Editing a minibinder against a DjlA N-terminal domain protein

The target is an alphaproteobacterial co-chaperone DjlA N-terminal domain-containing protein, or possibly one domain of it: MPSPVQDALIELMIVAASSDTTMTERELARIESLVGRLPVFEDFDMHRIAEVANACADKINGNGGFEEVVEAAIAAVPQKLQDTAYSLAVEVIASDLHTSQEELRFLEFMRDHLRLDRLTTAAIETAARARHRRLPDTLTQG

The starting design is a minibinder of 79 residues: HRPTREELERIRRRRLRRHQAFVLRLVGRGANESTINFFILIHEEAARRGGESENERLFRRAALRFLRRVRERLRRRNQ

The site centres on a target loop, T21 to M23 and on to T24, and the helices around it. Binder helix 1 lies along this loop and reaches target L28 and E32. The binder loop that follows meets target N54. Binder helix 2 runs from target D58 and N61 past I60 and S18 to M23, while helix 3 supplies a hydrogen bond to target T21. All structures and binding effects described here are computed, not measured.

Each step makes one edit to the binder and compares it with the template, the best design so far. The starting design is the first template.

1. F22→W enlarges a ring in helix 1 that rests against target M23, T24, E25 and L28. The edited design is predicted to bind far more weakly, and F22 stays. No reliable bound arrangement emerges, so there are no new contacts to inspect. One plausible reading is that the indole is too bulky for the space between the target loop and L28.

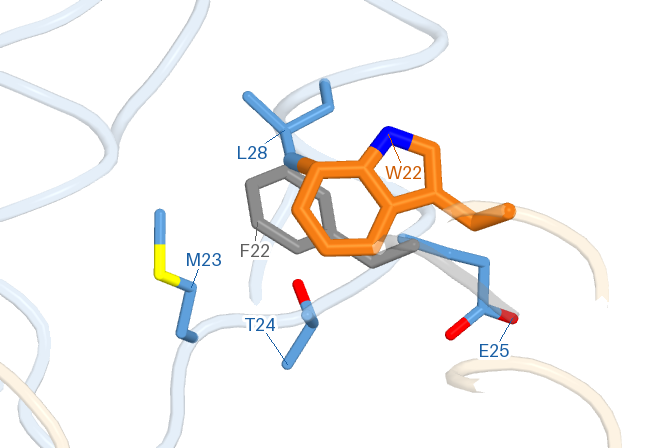
F22→W beside target M23, T24, E25 and L28, with the old side chain in gray, the new one in orange and target residues in blue. Dashes in these pictures mark polar contacts in a single prediction; the discussion ignores those that don't recur across predictions.

2. H43→F replaces a helix 2 histidine that lies against target M23. Computed binding goes down sharply, and the edit is dropped. The binder cannot be placed on the target with confidence. Phenylalanine is somewhat larger and lacks the ring nitrogens, so histidine's size or polarity may matter here.

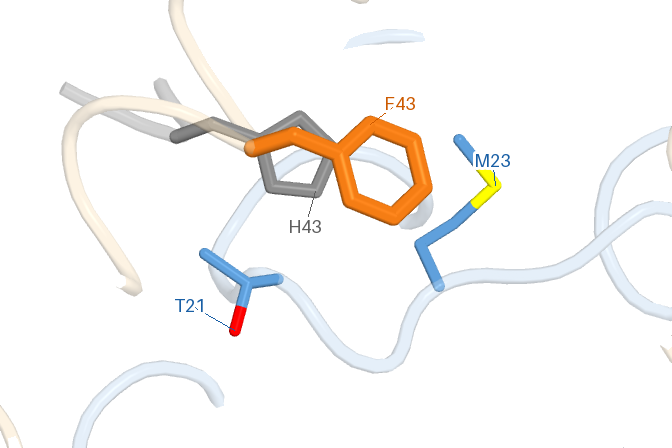
H43→F with target T21 and M23.

3. N32→Q lengthens a residue in the loop between binder helices 1 and 2. The asparagine touches target N54 and hydrogen-bonds to it through its own backbone. The calculation strongly disfavors the edit, so N32 remains. With the bound geometry uncertain, the reason is a guess: asparagine often supports tight turns, and glutamine may hold this backbone less well.

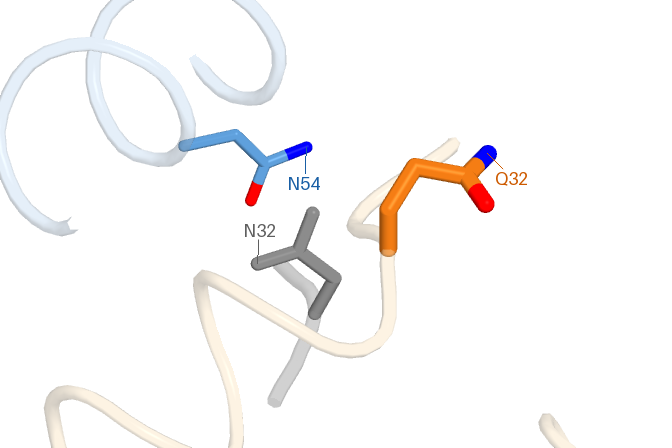
N32→Q next to target N54.

4. F38→W puts a larger ring in helix 2, where phenylalanine contacts target S18 and I60. This design is predicted to bind more tightly and becomes the template. W38 keeps those partners and also reaches target I14, V15, C56 and A57. Nearby, binder S34 trades packing for further hydrogen bonds to target D58 and N61. Binder H43 gains contact with target T21, and binder I42 loses target S18. The indole probably fills a largely nonpolar hollow that phenylalanine only partly covers.

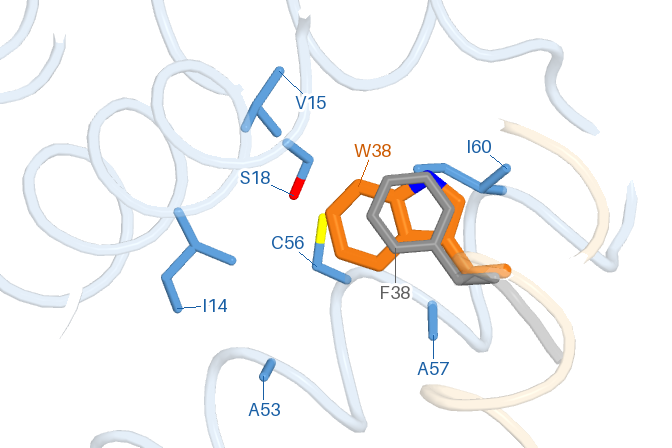
F38→W among target I14, V15, S18, C56, A57 and I60.

5. I42→V trims a helix 2 side chain that touches target T21 in the new template. The two designs rank about equally, and I42 is retained. Valine contacts target D20 and M23 instead, which suggests that either branched side chain can settle against the loop.

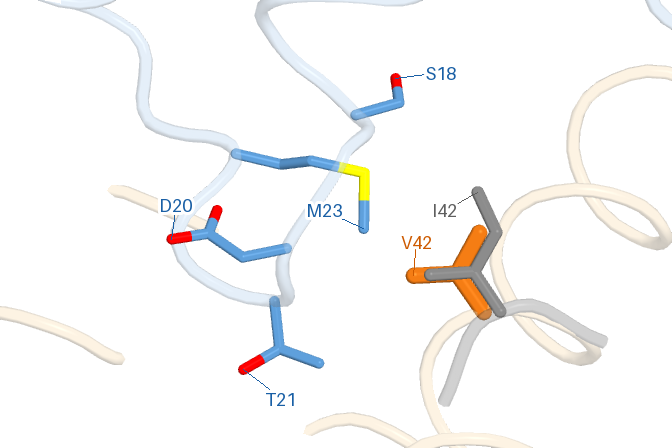
I42→V with target S18, D20, T21 and M23.

6. F59→W enlarges a helix 3 residue that only grazes target T21. Computed binding hardly moves, leaving the template as it is. Tryptophan makes fuller contact with T21, but covering a small polar residue at the rim of the site appears to be worth little.

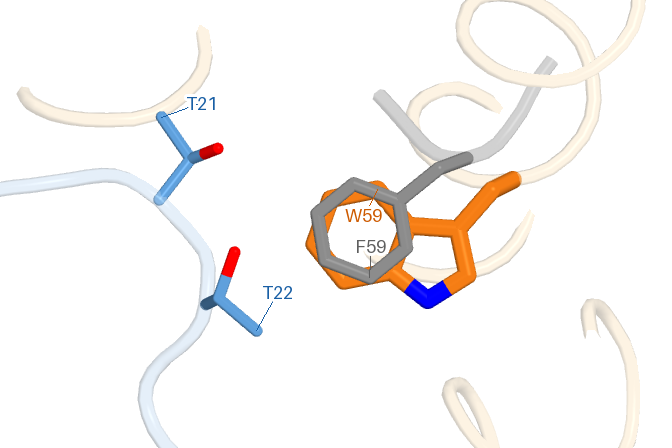
F59→W near target T21 and T22.

7. F22→Y adds a hydroxyl to the helix 1 ring, which in this template sits on target M23, T24 and L28. The result scores below the template and is set aside. Tyrosine keeps those contacts, touches target E25 and hydrogen-bonds to target S18, while binder H43 loses target T21. The new bond may not repay the cost of burying a hydroxyl in a tight space. Together with step 1, this suggests little room for anything larger than phenylalanine.

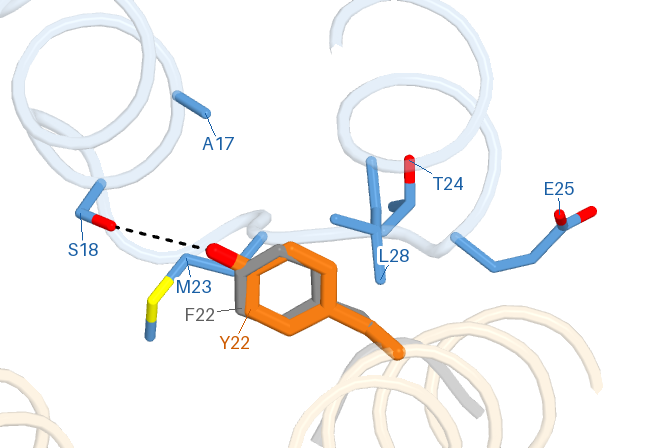
F22→Y with target S18, M23, T24, E25 and L28.

8. F39→N swaps a helix 2 ring that leans on target M23 for a small polar amide. Predicted binding weakens, so F39 stays. Asparagine touches target T22 instead. Binder R18 loses its contacts with target T24 and E25, although binder F22 and S34 gain some packing. Removing nonpolar cover from the target methionine is a likely cost.

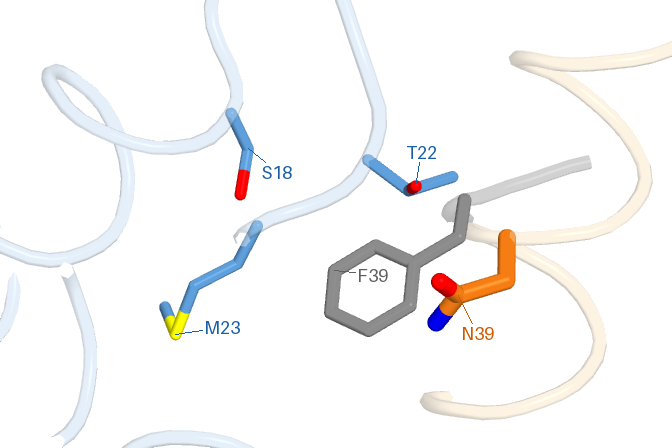
F39→N beside target S18, T22 and M23.

9. R18→K exchanges one positive side chain for another in helix 1. The arginine lies against target T24, shares a backbone-to-backbone hydrogen bond with target E25 and sits near the like charge of target R26. The calculation has no clear preference, and R18 is kept. Lysine preserves the T24 and E25 interactions without the close approach to R26. That repulsion may be minor, and a backbone bond does not require a particular side chain.

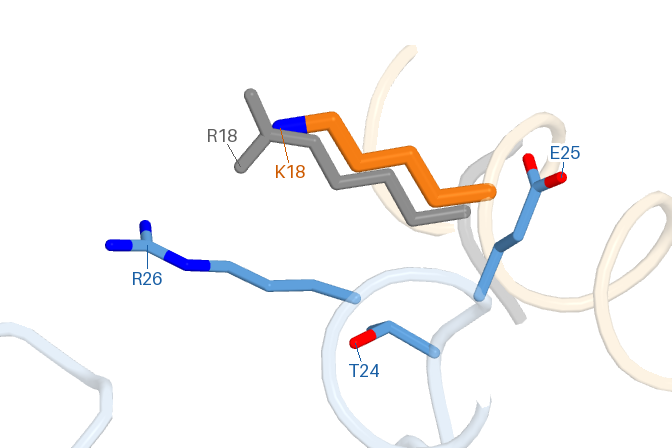
R18→K with target T24, E25 and R26.

10. R29→Y places an aromatic ring at the end of helix 1, where arginine forms a salt bridge with target E32. Computed binding goes up, and the template now carries both Y29 and W38. Tyrosine hydrogen-bonds to E32 and lies against it, and also reaches target M46 and H47, while binder H43 loses target T21. An exposed salt bridge often contributes little because water competes for both charges. Tyrosine probably gains by keeping a polar link while burying more surface.

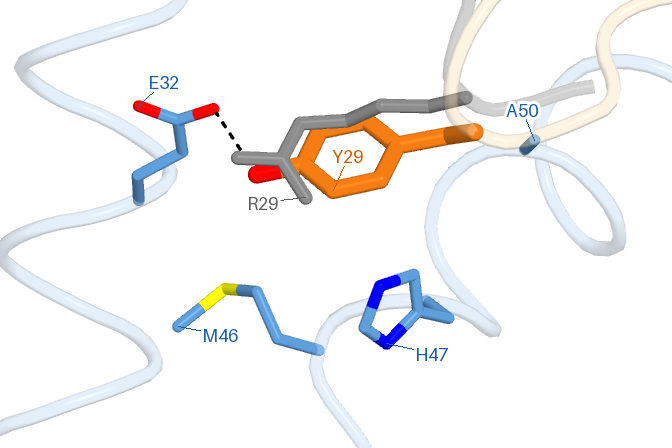
R29→Y among target E32, M46, H47 and A50.

11. L41→M alters a helix 2 residue that just brushes target N61. It scores level with the template and is not carried forward. Methionine makes only glancing contact with target I60, so neither side chain seems close enough to contribute much.

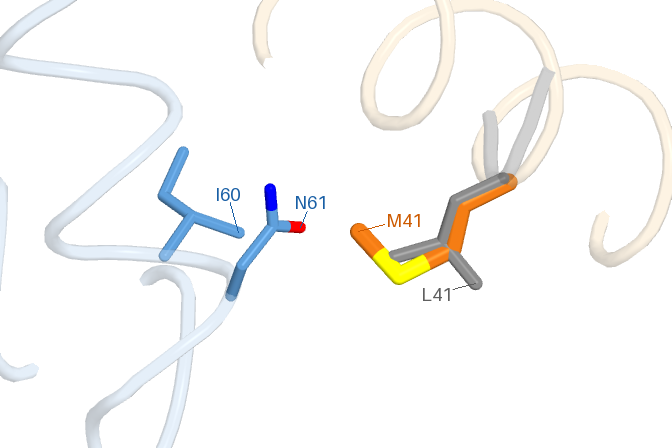
L41→M near target I60 and N61.

12. R77→A removes a charged side chain near the end of helix 3 that has no lasting contact with the target. Predicted binding is essentially unchanged, and the template keeps R77. Alanine likewise has no steady partner, as expected for a position away from the interface.

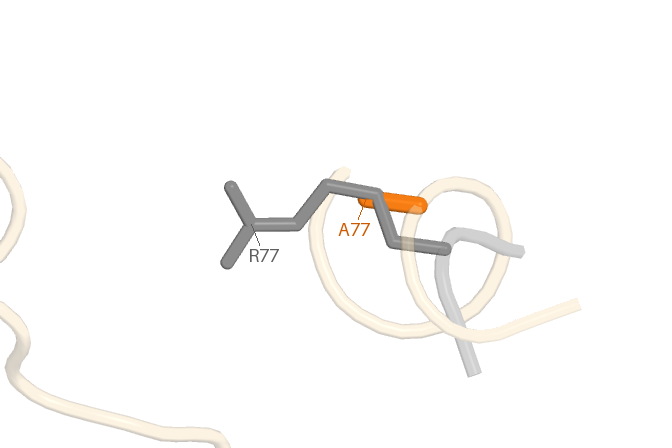
R77→A, with no target residue near enough to be drawn.

13. N37→Q lengthens a helix 2 amide that skims target N61. The design ranks alongside the template, which stays in place. Glutamine touches N61 just as lightly, so the extra reach apparently finds nothing useful.

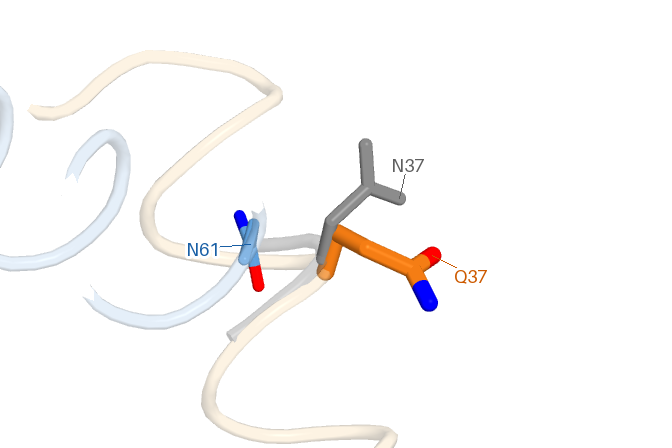
N37→Q next to target N61.

14. F59→L takes away the helix 3 ring, which now lightly touches target T21 and T22. The edit is disfavored by the calculation and discarded. Leucine still grazes T22, and so small a contact change does not explain the drop. Since tryptophan is tolerated in step 6, an aromatic ring here may help support the binder's own helices.

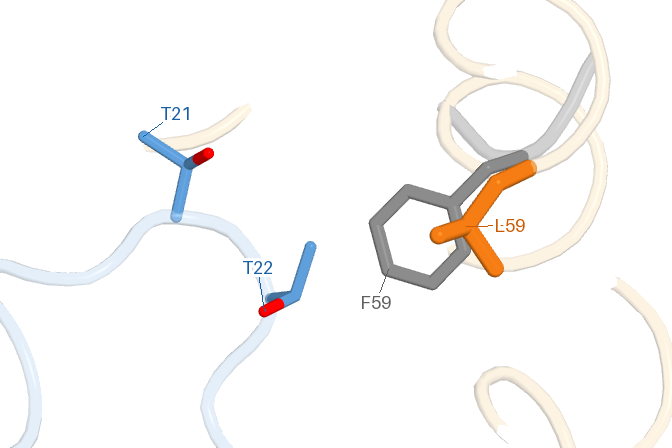
F59→L with target T21 and T22.

15. W38→F restores the original helix 2 residue, this time with Y29 present. The tryptophan it replaces contacts target I14, V15, S18, C56, A57 and I60. The design ranks lower, so W38 remains. Phenylalanine holds on to S18, A57 and I60 but no longer reaches I14, V15 or C56. This supports the idea that the indole's wider coverage accounts for the gain in step 4.

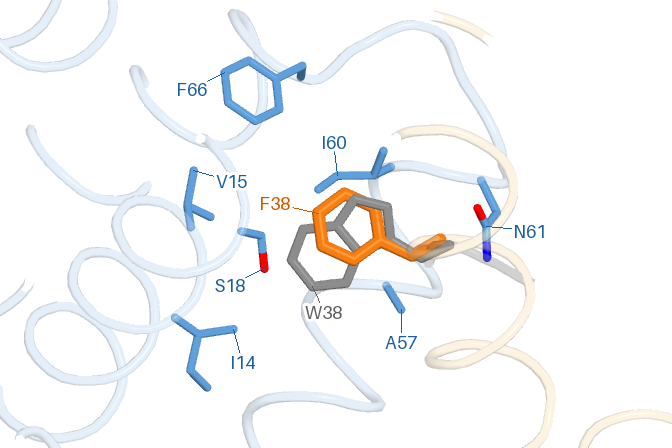
W38→F among target I14, V15, S18, A57 and I60.

16. F39→L substitutes an aliphatic side chain for the helix 2 ring resting on target M23. This design scores far below the template and is not kept. Leucine still touches M23, so the contacts alone do not account for the loss. With asparagine also disfavored in step 8, the position seems to need the size or flat shape of phenylalanine, beyond simple hydrophobicity.

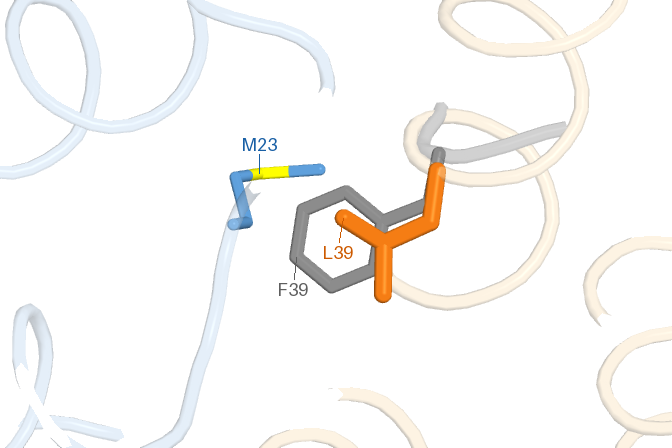
F39→L beside target M23.

The best design overall is the template from step 10, which carries F38→W and R29→Y. It is predicted to bind far more tightly than the starting design, and its interface is modelled with confidence.

Its sequence is: HRPTREELERIRRRRLRRHQAFVLRLVGYGANESTINWFILIHEEAARRGGESENERLFRRAALRFLRRVRERLRRRNQ

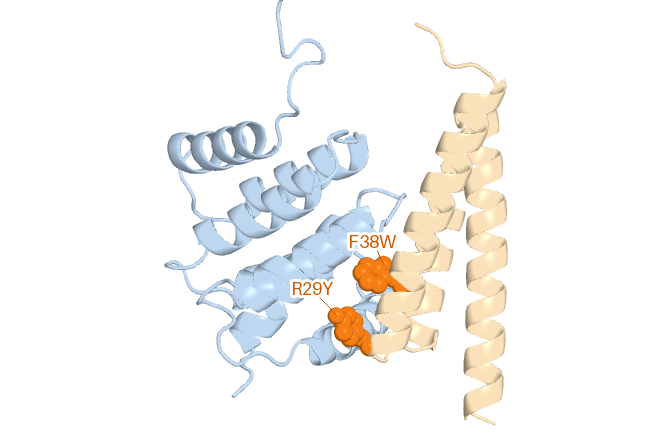
The whole final complex, with the target in pale blue, the binder in pale orange and the edited side chains Y29 and W38 as orange spheres.

Against this target, the predictions favor aromatic side chains matched to the space available. Binder position 38 does better with tryptophan, which spans the surface from target I14 and V15 to C56 and I60. Position 29 does better with tyrosine, which bonds to target E32 while covering M46 and H47. Around target M23, the calculation prefers the original binder F22, F39 and H43 to every replacement tried.

Polar contacts surround this core in the model. The binder's G30, N32 and T35 hydrogen-bond to target N54, and its S34 to target D58 and N61. Binder H19 and R60 bond to the target loop, while binder R25 and R49 form salt bridges with target E32 and E102, respectively. Of these binder residues only N32 is tested, and there asparagine is favored over glutamine.

The predictions argue against enlarging binder F22, replacing H43 with phenylalanine, or removing the ring at 39 or 59. Conservative edits at 18, 37, 41 and 42, and alanine at distant 77, make little difference. They favor leaving the fit around target M23 and N54 intact and adding larger rings where the flanking target helices offer uncovered nonpolar surface.